# Substitutions in a nanobody against UDP-glucose 4-epimerase

The target is UDP-glucose 4-epimerase from Bacteroidota, possibly a single domain of it: MNQIKITALAKDVVRQLQNRHGRLMFHISGGCCDGTQPQCYELGEFRLGEVDIKLGDVCDCAIYTTNDQLAFWKDTELTLDVSPGKGGGFSLEAPLGVRFIMKSSKCALNS

The starting binder is a nanobody (VHH) of 113 residues: QVQLVESGGGLVQPGRSLRLSCAASGYTVSSYSSAWYRQAPGKQRELVASIYRSGYTYYADSVKGRFTISRDNGKNTVYLQMNSLKPEDTAVYYCNVRAGGYWGQGTQVTVSS

A model of the two together, with the target as the first chain:
């Protein structure tokens, strides 16, 4: 069973970004059930430290979180999705007019 | 260790041009994405232009066609060429680098007749 799923819309966005930027990664440093926003980086742009733990993979892109966030995300089904709106800061999807979101089975706010 | 110093702002008349510079130290500008943001009084800081590590560029609709972001790796500097300036471009302009979220102090641009 794949613990990190991806919607068709998010997969298409990931492919577009891979075509523009090459290899990607994701990082989740904060958030909760109300719309956690993974940040999307070119692989190698985010410098991983001791607190960063690999949560899983999606579309051959590693997803990391922090060790203090790991308990929140483990033992739950996770889905990488996109929604309309501006992505935060430099997240690579922002120019496409969307933002990545991580949905959790514990946090089905739009179920 | 990372420092970003913006310069090149000033008071100009509508229709004129300015070139902003963001001199970086403590990192190599070609290795990271950079952006220019601006903040007008009483408004939220907004993205103006980005240049990604890949070389791909992005512009806000309000500046597309008038502003150009670029970088000079030999001088370790990011630029924003601002042409056909309008009063609504008046703001403090900030340089930002993706690697750790570092910001400069900002440079004031005022467009007024």
């Amino acid at each position: 069973m794949n613990q990190i799923k991806i919607t068709a819309l998010a997969k298409d966005v990931v492919r577009q970004l891979q075509n523009r930027h090459g290899r990607l990664m994701f990082h989740i440093s904060g958030g909760c059930c109300d719309g956690t926003q993974p940040q999307c980086y070119e692989l190698g742009e985010f410098r991983l430290g001791e607190v960063d733990i690999k949560l899983g993979d999606v579309c051959d892109c590693a997803i990391y979180t922090t060790n203090d966030q790991l308990a929140f995300w483990k033992d739950t089904e996770l889905t990488l999705d996109v929604s309309p709106g501006k992505g935060g800061g430099f997240s690579l999807e922002a120019p496409l007019g969307v933002r990545f979101i991580m949905k959790s089975s514990k946090c089905a706010l739009n179920s | 260790q990372v420092q970003l110093v913006e310069s090149g702002g000033g008071l100009v008349q509508p229709g004129r041009s300015l070139r902003l510079s963001c001199a970086a130290s403590g990192y190599t500008v070609s290795s990271y994405s950079s952006a220019w943001y601006r903040q007008a009084p009483g408004k939220q800081r907004e993205l103006v232009a980005s240049i990604y590590r890949s070389g791909y560029t992005y512009y806000a609709d309000s500046v597309k066609g008038r502003f150009t972001i670029s970088r000079d790796n030999g001088k370790n500097t990011v630029y924003l060429q601002m042409n056909s300036l309008k009063p609504e471009d008046t703001a403090v302009y900030y340089c930002n680098v993706r690697a750790g979220g570092y910001w400069g102090q900002g440079t004031q641009v005022t467009v007024s007749s």

Numbering is sequential along each chain and follows no antibody scheme. All structures and outcomes here come from computation rather than measurement.

The site on the target combines helix residues Arg20, His21 and Pro95, strand residues Tyr41 and Glu42, and loop residues Leu43, Gly44, Glu45, Arg47, Phe90, Ser91 and Leu92. It offers both charged groups and nonpolar surface. Each variant is built from, and compared with, the parent sequence, meaning the best design so far.

## Tyr58Leu

Binder Tyr58, in CDR2, rests against target Pro95. The Tyr58Leu variant shows reduced predicted binding and is set aside. It cannot be placed reliably on the target, so its contacts are unknown, but hydrophobicity alone seems insufficient here.

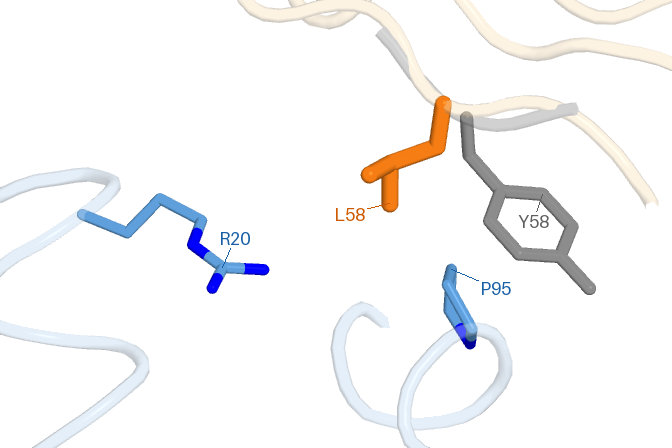
Tyr58Leu with target Arg20 and Pro95; close-ups show the old side chain in gray, the new in orange and target residues in blue. The close-ups each come from a single predicted structure, whose polar contacts are dashed; the text goes by what most predictions agree on, which may be fewer bonds.

## Tyr52Ser

Binder Tyr52, in CDR2, lies against target His21, Leu92 and Pro95. Tyr52Ser is predicted to disfavor complex formation, so tyrosine stays. No dependable binding geometry emerges. Serine is probably too small to cover the largely nonpolar patch beneath the ring.

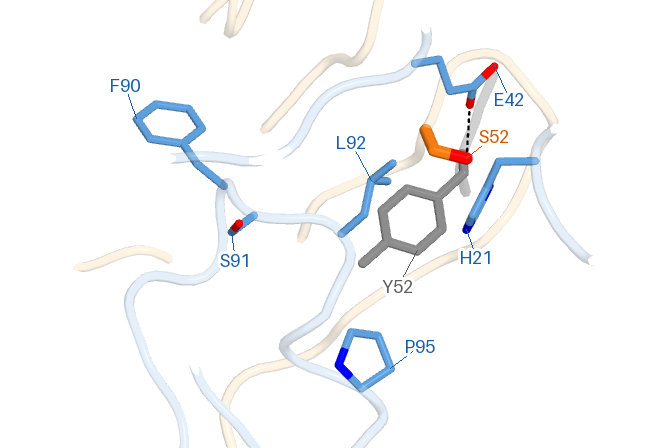
Tyr52Ser with target His21, Glu42, Phe90, Ser91, Leu92 and Pro95.

## Tyr56Asn

In CDR2, binder Tyr56 hydrogen-bonds to target Arg20 and leans on both Arg20 and His21. Predicted affinity following Tyr56Asn turns out lower, and the parent sequence stands. The variant's placement is uncertain. Asparagine can form hydrogen bonds, but presumably lacks the reach and broad face of tyrosine.

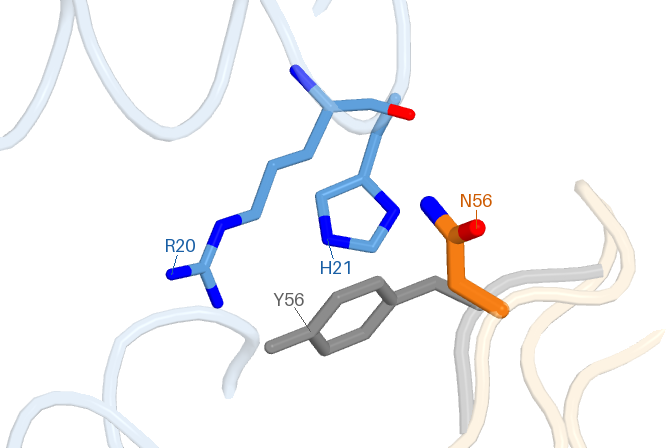
Tyr56Asn, overlaid on the parent's pose, with target Arg20 and His21.

## Tyr52Met

Tyr52Met puts a flexible, nonpolar chain in place of the ring that meets target His21, Leu92 and Pro95. In the model, this binder underperforms the parent sequence and is dropped. It has no well-defined pose. Taken with the serine result, this suggests that the patch prefers a flat aromatic shape.

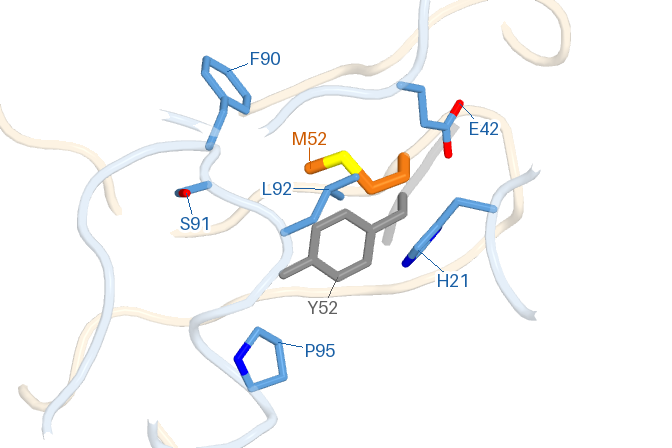
Tyr52Met with target His21, Glu42, Phe90, Ser91, Leu92 and Pro95.

## Ser33Val

Binder Ser33, in CDR1, hydrogen-bonds to target Glu45 through backbone and side chain, and touches target Phe90. The Ser33Val variant shows weaker computed binding and is not kept. Its contacts cannot be assigned, but valine removes the hydroxyl and adds a branch, either of which could hurt.

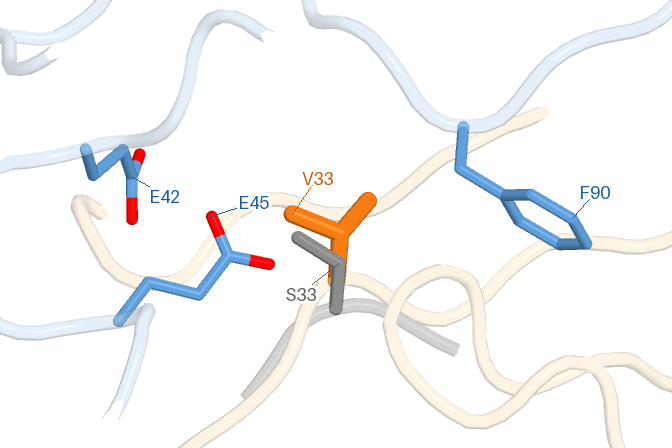
Ser33Val with target Glu42, Glu45 and Phe90.

## Ser33His

Ser33His replaces the same serine, next to target Glu45 and Phe90, with a polar ring. The substitution is expected to disfavor complex formation, and serine remains. The model settles on no clear arrangement. Histidine can donate a hydrogen bond but may be too bulky for this space.

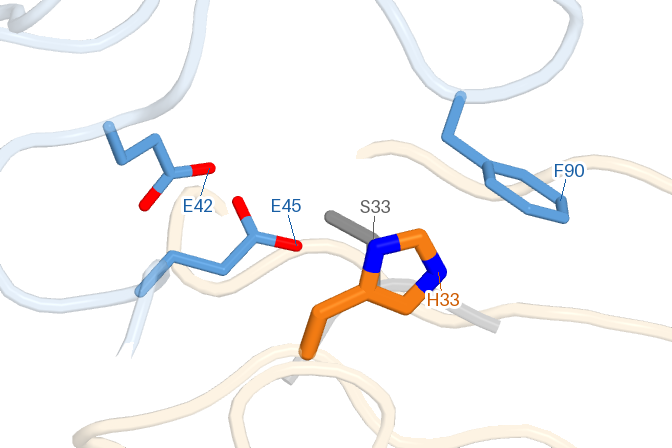
Ser33His with target Glu42, Glu45 and Phe90.

## Tyr58Asn

Tyr58Asn exchanges the binder ring lying on target Pro95 for a small amide. Computed affinity turns out higher, and this variant becomes the parent sequence. Asn58 still meets the proline, so that contact needs no ring. Since the similarly sized leucine does worse, polarity may be what suits this position.

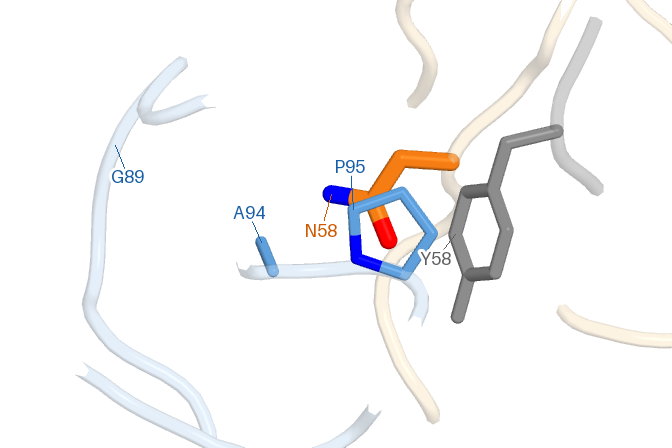
Tyr58Asn with target Gly89, Ala94 and Pro95.

## Tyr52Phe, Arg53Thr and Ser54Arg

These substitutions all fall in CDR2. Binder Tyr52 now contacts target His21, Phe90, Leu92 and Pro95 and hydrogen-bonds to the target backbone at Phe90 and Ser91. Binder Arg53 holds target Glu42 by a salt bridge and a backbone hydrogen bond, while binder Ser54 hydrogen-bonds to target His21. As modelled, the variant performs much like the parent sequence, which is retained.

Phe52 covers target Phe90, Ser91, Leu92 and Pro95, and Thr53 only grazes the target. Arg54 forms a salt bridge to target Glu42 and bonds to the target backbone at Arg20 and His21. The relocated arginine may offset the losses, though no substitution is tested alone.

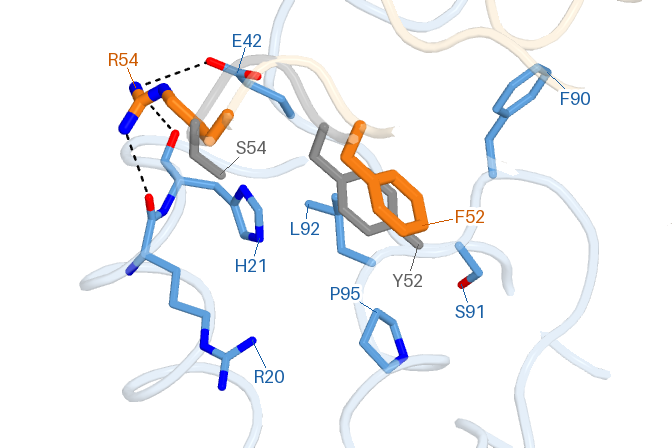
Tyr52Phe and Ser54Arg with target Arg20, His21, Glu42, Phe90, Ser91, Leu92 and Pro95.

## Tyr56Arg

Binder Tyr56 lies along target Arg20 and His21. The Tyr56Arg variant shows greatly reduced predicted binding and is discarded. No trustworthy pose is found. A plausible reading is that it loses the aromatic face while bringing a positive charge close to the target's arginine.

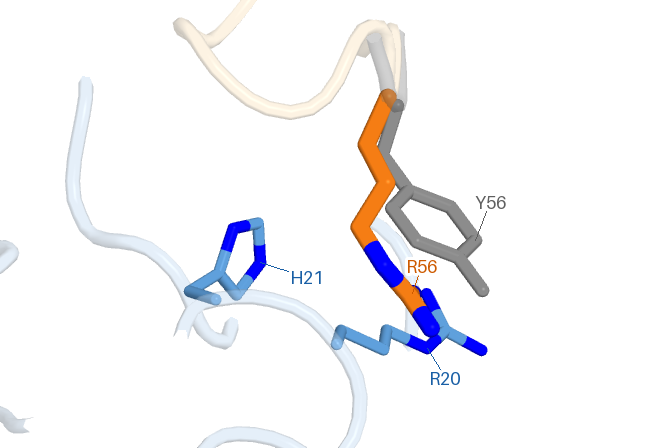
Tyr56Arg, overlaid on the parent's pose, with target Arg20 and His21.

## Thr57Ile

Binder Thr57, in CDR2, only brushes target Pro95. Thr57Ile is predicted to favor complex formation and joins Asn58 in the parent sequence.

Ile57 makes no lasting contact with the target. Elsewhere, binder Tyr32 gains contact with target Glu45, binder Leu47 with target Phe90, and binder Arg53 with the backbone of target Gly44. However, binder Arg53 and Arg98 lose their salt bridges. These mixed changes do not clearly explain the gain, which may be indirect.

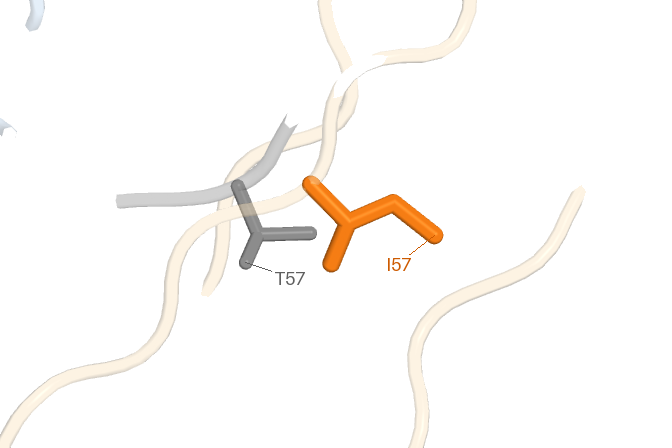
Thr57Ile, with no target residue near enough to draw.

## Arg98Tyr

In CDR3, binder Arg98 contacts target Tyr41, Phe90 and Ser91, hydrogen-bonding to that serine and to the backbone of target Cys40. Modelled affinity following Arg98Tyr turns out far lower, so the parent sequence is unchanged.

Tyr98 hydrogen-bonds to target Tyr41 and touches target Glu45 and Phe90, but arginine's hydrogen bonds are gone. Binder Tyr32 also loses target Glu45, and binder Tyr37 and Leu47 lose target Phe90. The rigid ring may disturb the packing around it.

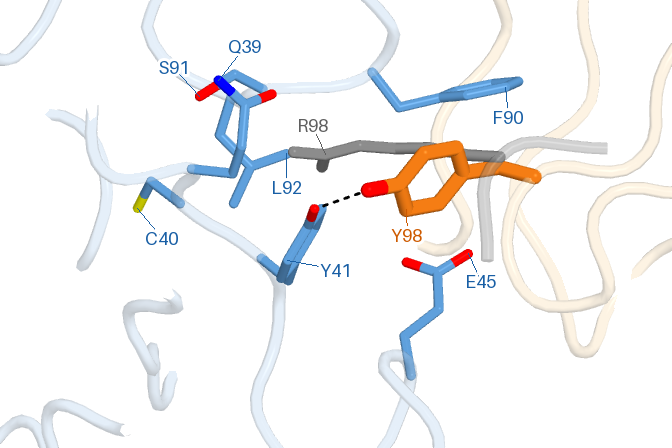
Arg98Tyr with target Gln39, Cys40, Tyr41, Glu45, Phe90, Ser91 and Leu92.

## Ala99Leu

Binder Ala99, in CDR3, sits against target Glu45. With Ala99Leu, the binder outperforms the parent sequence in the prediction and replaces it.

Leu99 has no persistent target contact in this model. Binder Arg98 regains its salt bridge to target Glu45 and its hydrogen bond to the backbone of target Phe90. That phenylalanine now meets binder Asn96 and parts from binder Tyr37, Leu47 and Ser50. Leucine may therefore help by changing how CDR3 sits.

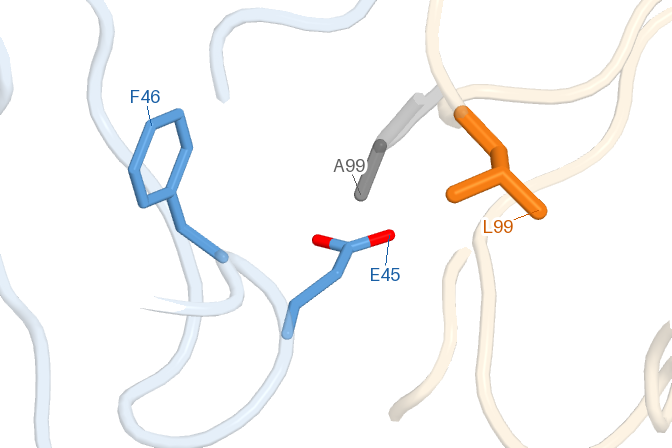
Ala99Leu with target Glu45 and Phe46.

## Tyr32Arg, Ser34Lys and Tyr56Leu

In CDR1, binder Tyr32 touches target Glu45 and binder Ser34 skims target Phe90. Binder Tyr56 engages target Arg20 and His21. The combined variant shows much weaker predicted binding and is rejected. Its pose is unresolved. The loss fits the other replacements of Tyr56, but the new positive charges in CDR1 could also contribute.

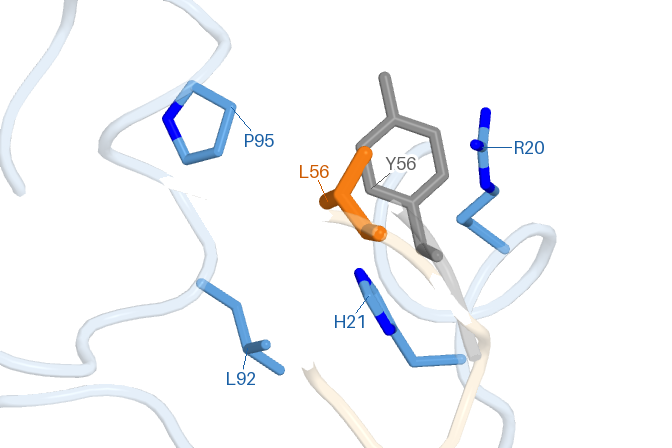
Tyr56Leu with target Arg20, His21, Leu92 and Pro95.

## Ser54Ala

Binder Ser54 hydrogen-bonds to target His21 and, through its backbone, to target Glu42. Ser54Ala is computed to disfavor complex formation, so serine is kept.

Ala54 makes only glancing contact with target Arg20 and His21, and the binder shifts. Binder Tyr52 gains hydrogen bonds to the target backbone, while binder Arg53 loses those to target Glu42 and Gly44. The serine hydroxyl probably helps hold CDR2 in position.

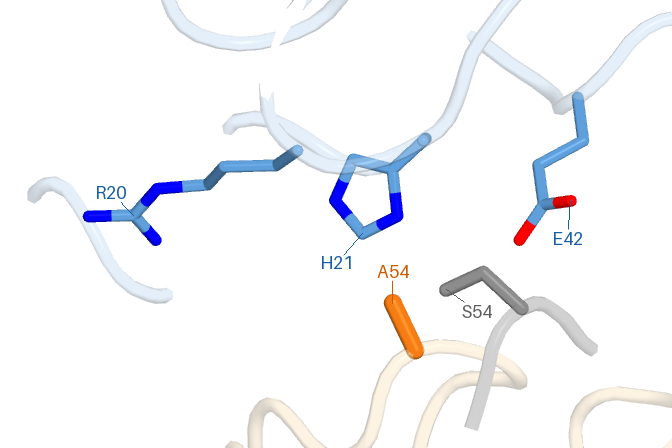
Ser54Ala with target Arg20, His21 and Glu42.

## Ser34Gly, Arg53Leu and Tyr56Ser

Binder Ser34 scarcely reaches target Phe90, binder Arg53 runs along target Glu42, Gly44 and Glu45, and binder Tyr56 covers target Arg20 and His21. Predicted affinity following these substitutions turns out far lower, and none is carried forward. No reliable complex is available to inspect. Removing both the ring and a charge that complements the target's glutamates is plausibly costly, and glycine may loosen CDR1.

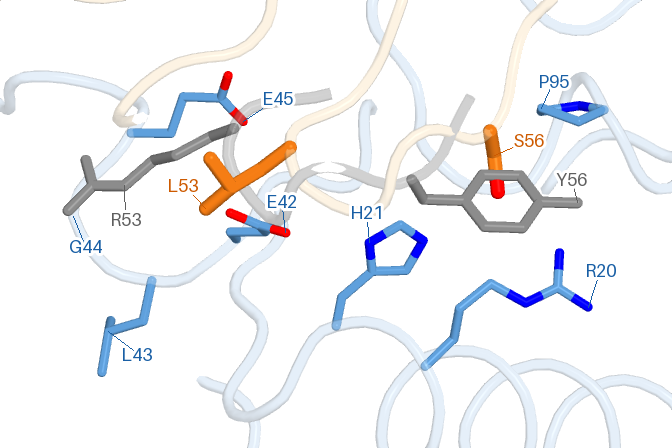
Arg53Leu and Tyr56Ser with target Arg20, His21, Glu42, Leu43, Gly44, Glu45 and Pro95.

## Ile57Thr, Asn58His and Arg98Asn

Binder Ile57 has no stable target contact, and binder Asn58 touches target Pro95. Binder Arg98 forms a salt bridge with target Glu45, lies against target Tyr41 and Phe90, and hydrogen-bonds to target Gln39 and the target backbone at Cys40 and Phe90. In the model, this variant outperforms the parent sequence and takes its place.

The restored Thr57 also lacks a stable contact, and His58 keeps target Pro95. Asn98 hydrogen-bonds to target Glu45 and touches target Phe90. Binder Arg53 trades its hydrogen bonds to target Glu42 and Gly44 for bonding to the backbone of target Leu43. No single substitution can be credited, but arginine's wider network at position 98 appears dispensable in this combination.

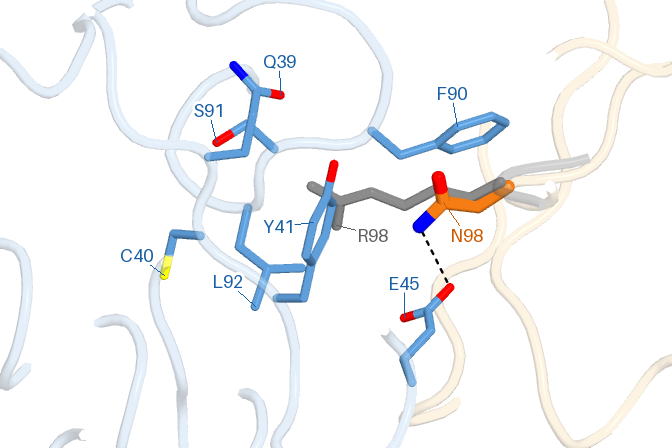
Arg98Asn with target Gln39, Cys40, Tyr41, Glu45, Phe90, Ser91 and Leu92.

## Ser33Thr

Ser33Thr adds a methyl group to the binder serine that bonds to target Glu45 and touches target Phe90. The variant shows sharply reduced predicted binding and is not adopted. Thr33 keeps the same contacts, and binder Arg53 merely switches its bond to the target backbone from Leu43 to Gly44. The contacts do not explain so large a loss, although crowding would also fit the valine and histidine results.

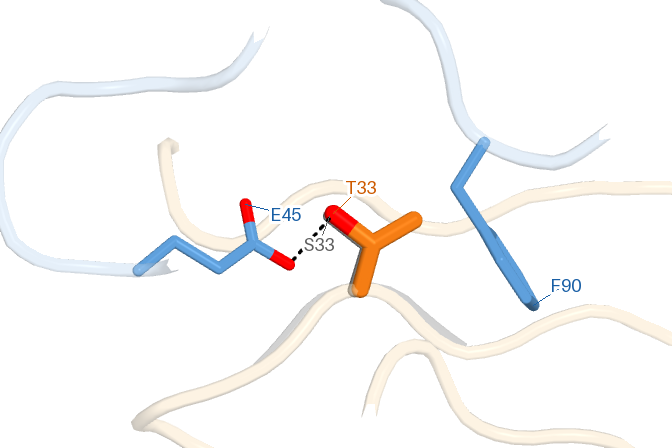
Ser33Thr with target Glu45 and Phe90.

## Ser33Asp, Ser34Tyr and Asn98Phe

Binder Ser33 and Asn98 both hydrogen-bond to target Glu45 and contact target Phe90, which binder Ser34 only grazes. Together, the substitutions are predicted to strongly disfavor complex formation, and the parent sequence stands. The variant cannot be positioned with confidence. Aspartate may repel the target's glutamate and the new rings may crowd the interface, but these effects cannot be separated.

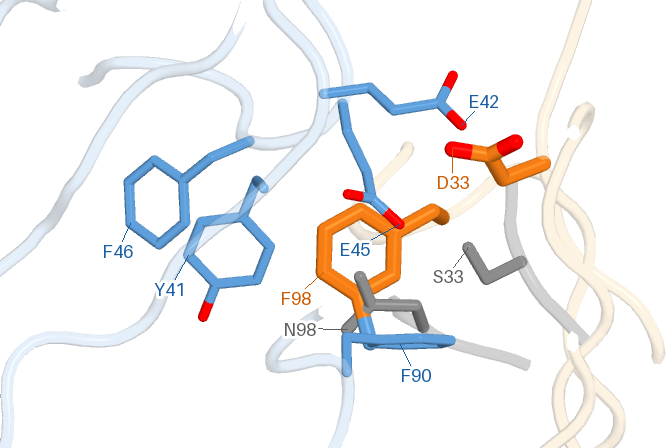
Asn98Phe and Ser33Asp with target Tyr41, Glu42, Glu45, Phe46 and Phe90.

## Ser31Asn

Binder Ser31, in CDR1, has only marginal contact with target Glu45. Computed affinity following Ser31Asn turns out essentially unchanged, so the parent sequence is kept. Asn31 is just as peripheral, which probably explains the tolerance.

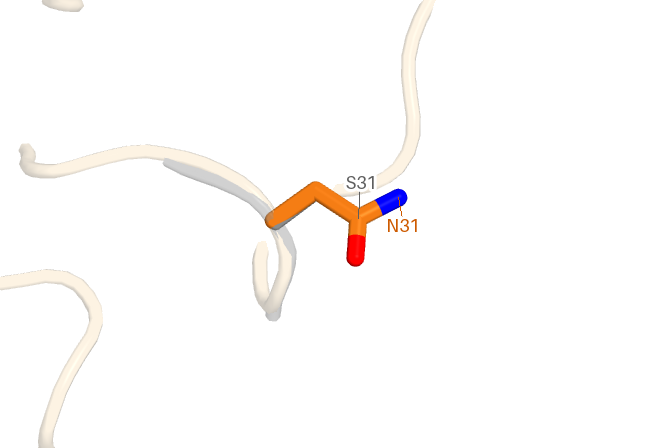
Ser31Asn, with no target residue near enough to draw.

## The resulting design

The best design overall is: QVQLVESGGGLVQPGRSLRLSCAASGYTVSSYSSAWYRQAPGKQRELVASIYRSGYTHYADSVKGRFTISRDNGKNTVYLQMNSLKPEDTAVYYCNVNLGGYWGQGTQVTVSS

It differs from the start by Tyr58His, Arg98Asn and Ala99Leu, with position 57 back at threonine. Its predicted binding is far better than that of the starting binder, and its interface is modelled with confidence. In this complex, binder Leu99 rests against target Arg47.

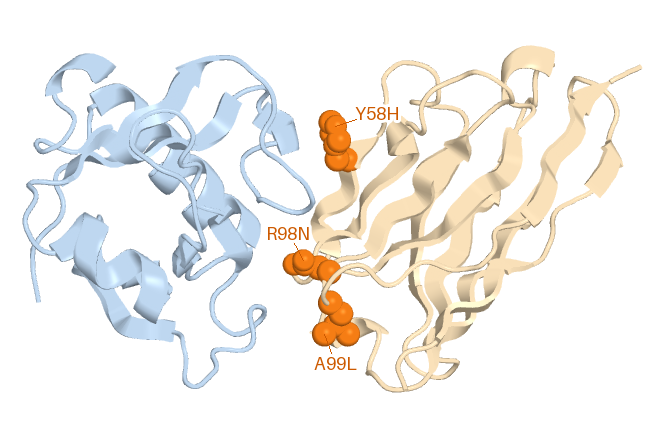
The whole final complex, with the target in pale blue, the binder in pale orange and side chains that differ from the start as orange spheres.

## What this target wants from a binder

The predictions favor aromatic side chains in CDR2: binder Tyr52 over target His21, Leu92 and Pro95, and binder Tyr56 against target Arg20 and His21. Phenylalanine at 52 is tolerated in one combination. Between these rings, the models favor a hydrogen-bonding side chain at 54 for target His21 and an arginine within reach of target Glu42. At binder position 58, polar asparagine or histidine suits the contact with target Pro95.

Target Glu45 and Phe90 anchor the rest of the interface. Serine is the preferred partner at binder position 33, while binder Ala35 and Asn96, never varied, also meet the phenylalanine. Position 98 does well with a polar hydrogen-bond donor, asparagine in the best combination, and leucine is favored over alanine at 99.

The predictions argue against enlarging binder Ser33 even by a methyl group, removing the ring at 52 or 56, and placing alanine at 54, leucine at 58 or an aromatic residue at 98.